The target is an AcrR-family DNA-binding transcriptional regulator from Arcanobacterium.

Target sequence: MVKQARSMQTRKSILDATHRVIIRDGASKITVSAITAEADITRSLFYHYFATKEEVVEALLDYVIDEFLEELEEWNNAREPGNIEKALDEATVLMRKILHEDGPFATSLAHDANAQLYLVFIDRAARRIALYISETTVQDYEKRHSISISHINETLYILLTGLAALIRSNPEISNEKIARIIAETLHLHTHFI

Starting nanobody, numbered sequentially along the chain: QVQLQESGGGLVQAGGSLRLSCAVSGITISKYIMYWYRQAPGKQRELVAIIFKSGSTGYADSAKGRFTISRDNTKNTVYLQMDNLKPEDTAVYYCNARRVLSNYWGQGTQVTVSS

The two are predicted to dock like this:
Amino acid sequence: MVKQARSMQTRKSILDATHRVIIRDGASKITVSAITAEADITRSLFYHYFATKEEVVEALLDYVIDEFLEELEEWNNAREPGNIEKALDEATVLMRKILHEDGPFATSLAHDANAQLYLVFIDRAARRIALYISETTVQDYEKRHSISISHINETLYILLTGLAALIRSNPEISNEKIARIIAETLHLHTHFI
Amino acid sequence: QVQLQESGGGLVQAGGSLRLSCAVSGITISKYIMYWYRQAPGKQRELVAIIFKSGSTGYADSAKGRFTISRDNTKNTVYLQMDNLKPEDTAVYYCNARRVLSNYWGQGTQVTVSS
Repeated sequence: MVKQARSMQTRKSILDATHRVIIRDGASKITVSAITAEADITRSLFYHYFATKEEVVEALLDYVIDEFLEELEEWNNAREPGNIEKALDEATVLMRKILHEDGPFATSLAHDANAQLYLVFIDRAARRIALYISETTVQDYEKRHSISISHINETLYILLTGLAALIRSNPEISNEKIARIIAETLHLHTHFI
Repeated sequence: QVQLQESGGGLVQAGGSLRLSCAVSGITISKYIMYWYRQAPGKQRELVAIIFKSGSTGYADSAKGRFTISRDNTKNTVYLQMDNLKPEDTAVYYCNARRVLSNYWGQGTQVTVSS
């Protein structure tokens, strides 16, 4: 339907404009006025899609998390099955990338200017990643090993949020130590040590 | 295995035009936000232009109105059309492709604008 396609394109245009404002000016500069100027739209049209700037930021973060899960799925499908040590090493690298390397917002998520983005992103991402892992990766691992964790989804959420905080506060922590924490917490069979 | 190869740089007189190309292999650019950056001697690398997966674009103030970023997903190539070039546009220009977990850079192409 032409109207539905145009409406979805307009909503996406607002998300892209919000994304450009963050890249150029930082998250602290997000206002309805900045977004509408960037998107070249009226405030009335903006309010048709979003009630507040907070809603558009949350929608943008959900879109970024969708992109992340797509990349994570591609990584998971391409990795070598049964090589848990390599998988943990790669997962550790990916987690550090999200936090400390320049990413979709031009600066690292751990940067102080991104504190609001960090808080919203980590909670929403950890919930979705924990669910993804519990429904896919855990089940594949259990085909060859046993996992004796009755609340694996909640354990993964706690682990993801805790590791994010640890890496953010102690960026010097080694990848080997992070991988060992993951393996010990989830009772994984590895030979890291 | 992933390669971003810039081309189209060179020497041009002020007021002239150049078209930069970034030919990409090893990834599908339709999944990426594409960027052009530049770096002049002794200066930090700076964003010039950005093009989103949707086709929406953004430009640095120094580029706005003179430069146009575009993409051709079927040729897996990104372009930067540079018009009304000025000596201060002299720099190495870099193509950059980003996703959430992926960030790839080209080797750069020299643009020199003589007065």

All structures and binding effects described here are computed rather than measured.

The first mutant is V100Y+L101P, in the binder's CDR3. Val100 lies against the target's Glu67 and Phe68, and Leu101 against its Phe68, Glu71, Leu94 and Ile98; both hydrogen-bond to Glu71 through their backbones. Introducing the pair sharply decreases predicted affinity. No reliable binding arrangement emerges. Proline lacks a backbone NH and may disrupt that bonding, although the tyrosine could also be responsible.

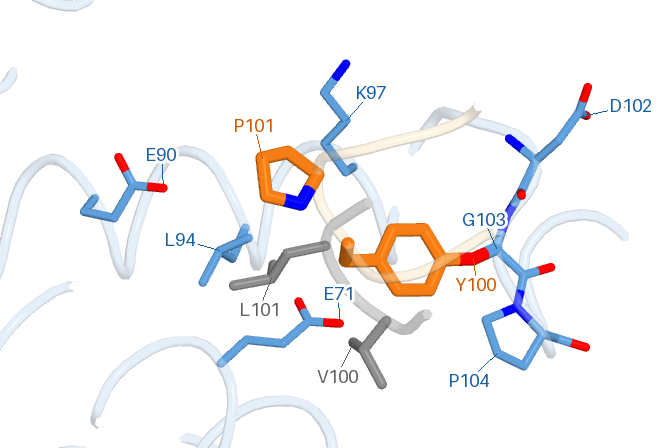
V100Y+L101P near target Glu71, Leu94 and Lys97, with old side chains gray, new ones orange and target residues blue. In every panel, a dashed line is a polar contact in that particular model; only those that persist from model to model count as bonds in the text.

R98Q+L101F alters the same leucine together with CDR3 Arg98, which hydrogen-bonds to the backbone of target Gly103. The modeled interaction loses much of its strength against the starting design. Gln98 only grazes the target loop, while Phe101 reaches the target's Leu72 and Glu90 but leaves Phe68 and Ile98. Both the lost bond and an ill-fitting ring are plausible causes.

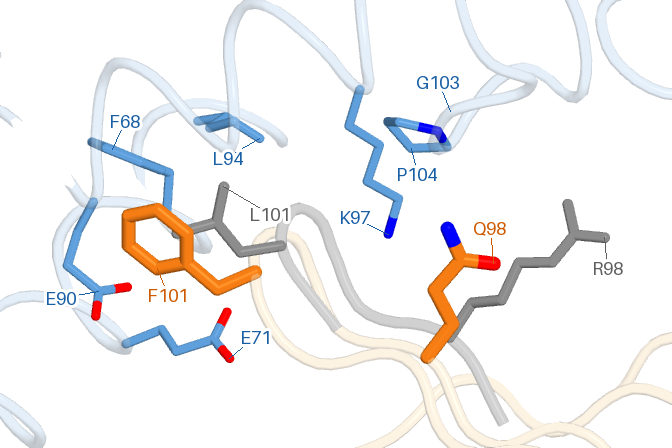
R98Q+L101F with target Phe68, Glu71, Leu94 and Gly103.

S54K+L101I pairs an isomer of Leu101 with a change at CDR2 Ser54, which hydrogen-bonds to target Asp16. In the model, this appears to impair binding severely. Ile101 stays against the target's Phe68, Glu71 and Leu94, but Lys54 finds no stable partner. Despite its complementary charge, lysine may be too long and flexible to replace the short hydrogen bond.

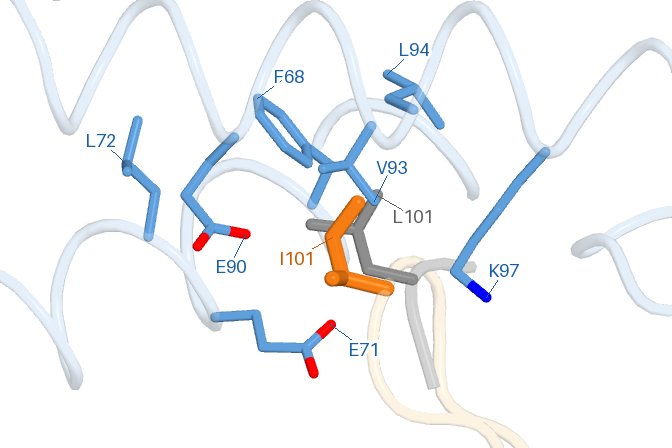
L101I with target Phe68, Glu71, Val93 and Leu94.

S54T+L101I again replaces the serine at target Asp16 and the leucine beside target Phe68. Applied to this binder, it is predicted to benefit binding, and it becomes the best design so far. Thr54 keeps the bond to Asp16, and Ile101 retains the leucine's hydrophobic partners. Only position 54 differs from the previous mutant, so threonine is clearly preferred to lysine, probably for its short, hydroxyl-bearing side chain. The gain over the start could come from either mutation.

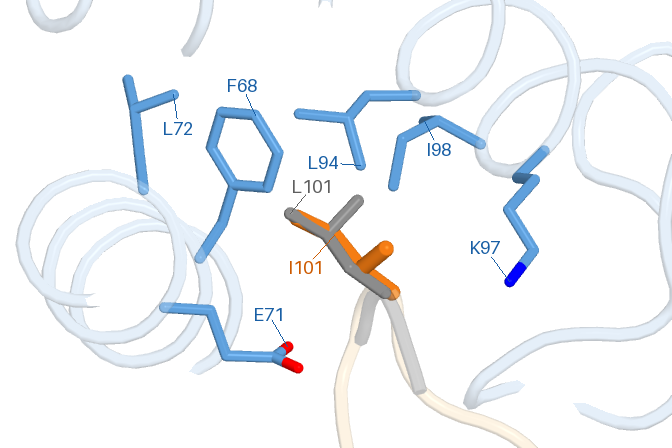
L101I with target Phe68, Glu71, Leu94 and Ile98.

With Thr54 and Ile101 carried forward, R99H+I101K changes the new isoleucine and CDR3 Arg99, which rests against target Glu71 and forms a salt bridge with Glu74. Introducing these mutations greatly lowers predicted affinity. The complex cannot be modeled with confidence. Histidine is shorter than arginine and mostly neutral, while lysine brings a charge to a hydrophobic site, so either could be at fault.

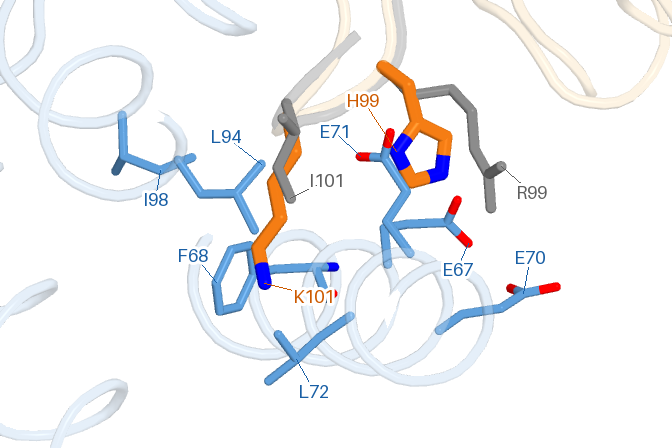
R99H+I101K laid onto the earlier design's pose, with target Phe68, Glu71, Leu94 and Ile98.

In G58I+S102N, the residues replaced are CDR2 Gly58, at the fringe of target Arg20, and CDR3 Ser102, whose backbone and side chain hydrogen-bond to target Glu71. The computed interaction is far weaker than that of the best design so far. Asn102 preserves those bonds and Ile58 meets target Ile23, although binder Ile101 loses target Ile98. These modest changes do not explain so large a drop.

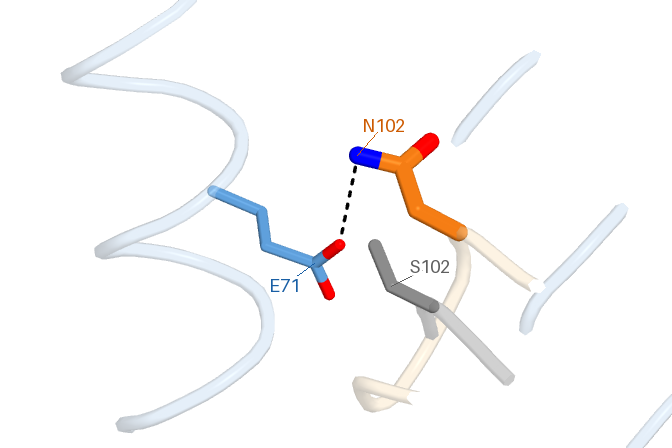
S102N with target Glu71.

R98Q+I101L removes the arginine that bonds to target Gly103 and restores leucine at the site formed by target Phe68, Leu94 and Ile98. Modeled binding appears strongly impaired. Leu101 makes its original contacts, whereas Gln98 merely brushes the target's Asp102 and Gly103. Glutamine has now missed the backbone bond in both mutants containing it, which suggests that arginine's reach matters, though the return to leucine may contribute.

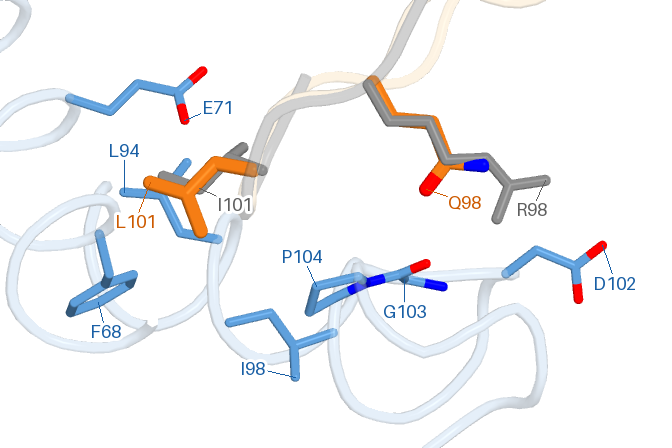
R98Q+I101L with target Phe68, Leu94, Asp102 and Gly103.

T54D+I101L+N103S combines that return to leucine with changes to binder Thr54, bonded to target Asp16, and CDR3 Asn103, bonded to the backbone of target Asp102. The combination is predicted to be highly detrimental. Asp54 pairs with target Arg20 instead, Ser103 has no lasting contact, and the binder shifts, breaking the bond from its Ser56 to Arg20. Repulsion between Asp54 and the target's Asp16 may help drive this movement.

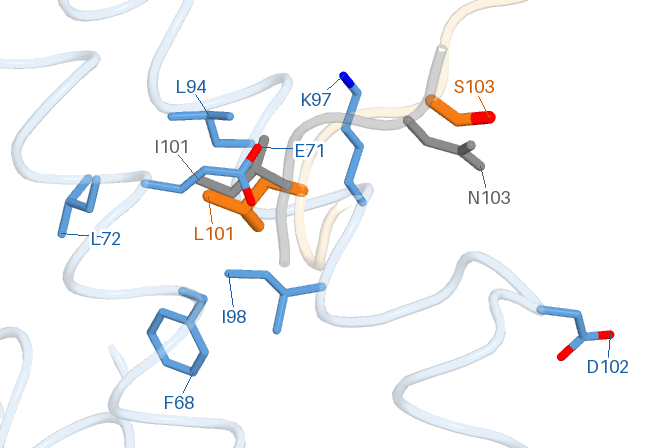
I101L+N103S with target Phe68, Glu71, Leu94 and Asp102.

F52D+R99L changes both loops: CDR2 Phe52 covers the target's Asp16, His19 and Arg20, while CDR3 Arg99 pairs with its Glu74. Introducing the two mutations markedly reduces predicted affinity. The model finds no dependable placement for the binder. Aspartate would put a negative charge near Asp16 in place of a nonpolar surface, and leucine cannot form a salt bridge.

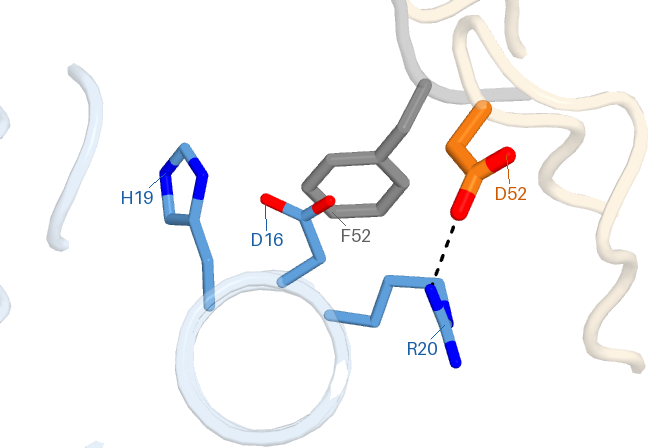
F52D with target Asp16, His19 and Arg20.

F52Q+G58E+I101A replaces the same phenylalanine, the glycine near target Arg20, and the isoleucine nestled against target Phe68, Leu94 and Ile98. The predicted interaction falls far short of the best design so far. Again the binding geometry is uncertain. Losing hydrophobic bulk from CDR2 and CDR3 at once is a likely reason, though the effect of Glu58 cannot be separated.

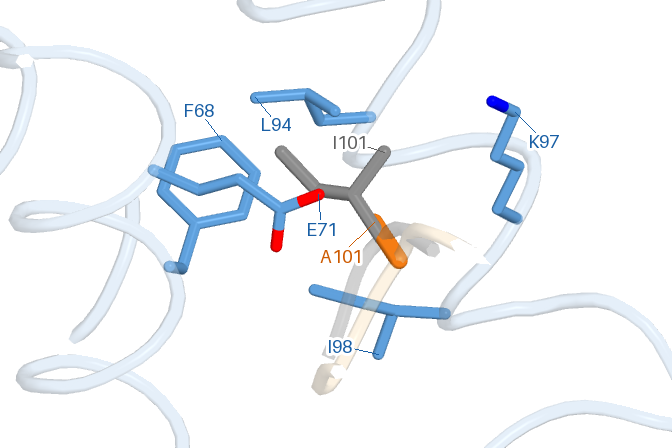
I101A with target Phe68, Glu71, Leu94 and Ile98.

R99N+N103K exchanges binder Arg99, the partner of target Glu74, and binder Asn103, the partner of the target's Asp102 backbone. This appears to weaken modeled binding drastically. No trustworthy complex results, even though the loop's net charge is preserved. Every mutant lacking Arg99 has behaved this way, hinting that the charge is needed at that particular position, although each also carries another mutation.

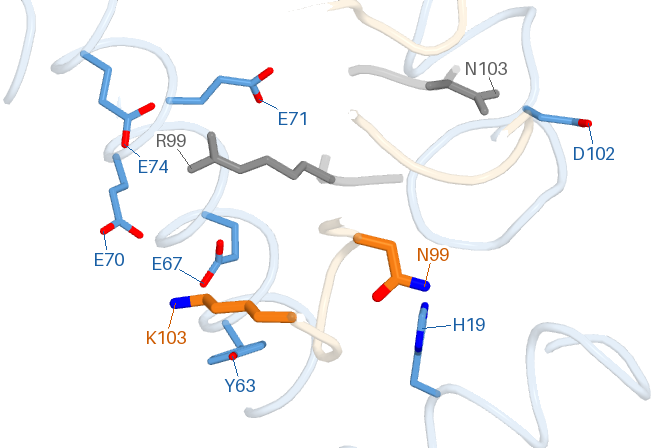
R99N+N103K with target Glu71, Glu74 and Asp102.

T54R+V100A+I101L alters the threonine bonded to target Asp16 and the CDR3 pair that spans target Val64, Glu67, Phe68, Leu94 and Ile98. Applied together, the mutations are predicted to harm binding substantially. Arg54 forms a salt bridge with Asp16 and touches target Lys12, but Ala100 gives up Val64 and Glu67, and Leu101 loses Phe68 and Ile98. The new ion pair apparently cannot compensate for the thinner packing.

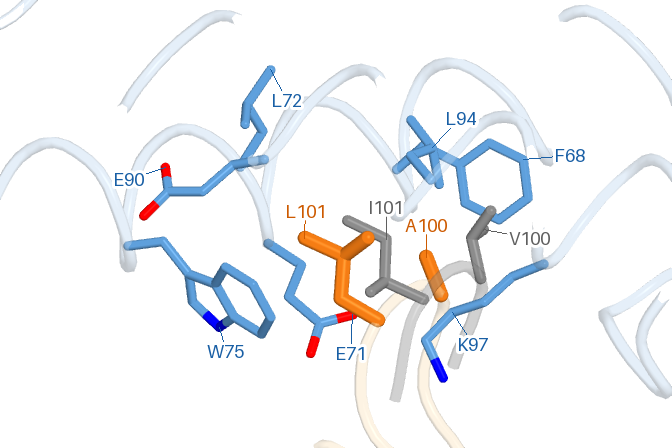
V100A+I101L with target Phe68, Glu71 and Leu94.

K53Q+I101R+S102R replaces CDR2 Lys53, which bonds to target Tyr63 and pairs with Glu67, along with the hydrophobic Ile101 and Ser102, both bonded to target Glu71. Introducing this set decreases predicted affinity. The binder docks differently: Arg101 pairs with target Asp16 and lies along His19, Leu60, Tyr63 and Val64, while Gln53 and Arg102 contribute little. The move suggests that the original hydrophobic site accommodates arginine poorly.

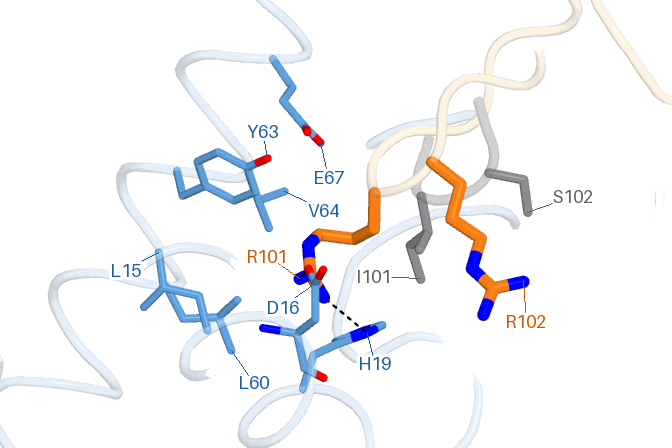
I101R+S102R, with the old binder laid onto the new pose, near target Asp16, His19, Tyr63 and Glu67.

I50L+S56T makes conservative changes in CDR2, where Ile50 lightly contacts the target's Arg20 and Ile23, and Ser56 hydrogen-bonds to Arg20. The modeled interaction loses strength against the best design so far. Leu50 sits more firmly against both target residues and Thr56 keeps the hydrogen bond, so the contacts offer no explanation.

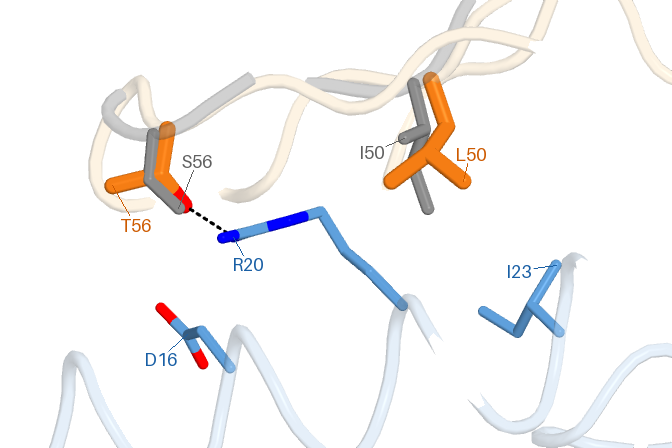
I50L+S56T with target Asp16, Arg20 and Ile23.

F52L+Y59F changes the CDR2 ring over target Asp16, His19 and Arg20, and a CDR2 tyrosine that only skims target Arg24. In the model this appears to enhance binding, making it the best design so far. Leu52 stays against Asp16 and Arg20, and Phe59 remains peripheral. Binder Leu47 and Ile50 settle against target Arg24 and Ile23, respectively, while CDR3 loses touch with target Val64 and Ile98. A smaller but still nonpolar residue at 52 may let CDR2 seat better, though neither mutation is tested alone.

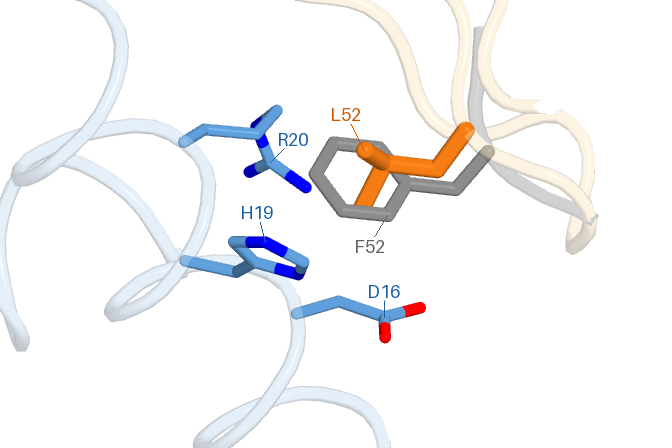
F52L with target Asp16, His19 and Arg20.

With Leu52 and Phe59 retained, I50F+K53R+V100F replaces Ile50 at target Ile23, Lys53 paired with target Glu67, and Val100 against target Glu67 and Phe68. The mutations are predicted to benefit binding, and all are kept. Phe50 contacts the target's Arg20 and Ile23, and Arg53 lies along its Glu67 to form a salt bridge with Glu70. Phe100 keeps the backbone bond to target Glu71 and reaches Val64, Phe68, Ile98, Pro104 and Phe121. Filling this hydrophobic pocket is a plausible source of the gain, but the credit belongs to the set.

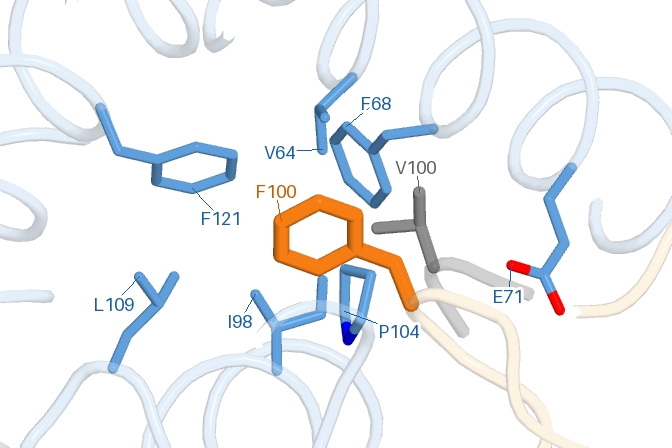
V100F with target Val64, Phe68, Ile98, Pro104 and Phe121.

The best design overall therefore carries I50F+F52L+K53R+S54T+Y59F+V100F+L101I. Its interface is modeled with confidence, and it is predicted to bind far better than the starting nanobody.

Final sequence: QVQLQESGGGLVQAGGSLRLSCAVSGITISKYIMYWYRQAPGKQRELVAFILRTGSTGFADSAKGRFTISRDNTKNTVYLQMDNLKPEDTAVYYCNARRFISNYWGQGTQVTVSS

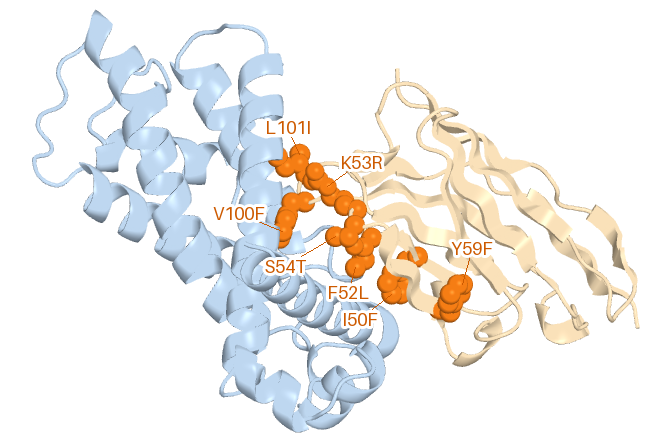
The final complex, with the target pale blue, the binder pale orange and side chains that differ from the start shown as orange spheres.

The predictions favor a binder whose CDR3 covers the target's hydrophobic surface around Phe68, Leu94, Ile98 and Phe121, with phenylalanine at position 100 and a branched aliphatic residue, here isoleucine, at 101. The backbone of binder residues 100 to 102 should remain free to hydrogen-bond to target Glu71. Around this core, the favored designs keep Lys31 and Arg99 facing target Glu74, a basic residue at 53 near Glu67 and Glu70, and Arg98 reaching the backbone of the neighboring target loop.

At the target helix bearing Asp16, His19, Arg20 and Ile23, the predictions favor nonpolar binder residues at 50 and 52, here phenylalanine and leucine, and small hydroxyl side chains at 54 and 56, here threonine and serine. They disfavor designs with a charge at 54, a polar residue at 52, alanine at 100, replacements for Arg98 or Arg99, or a proline, alanine, aromatic or basic residue at 101. Because these mutations were made in combination, most of the individual preferences remain inferences.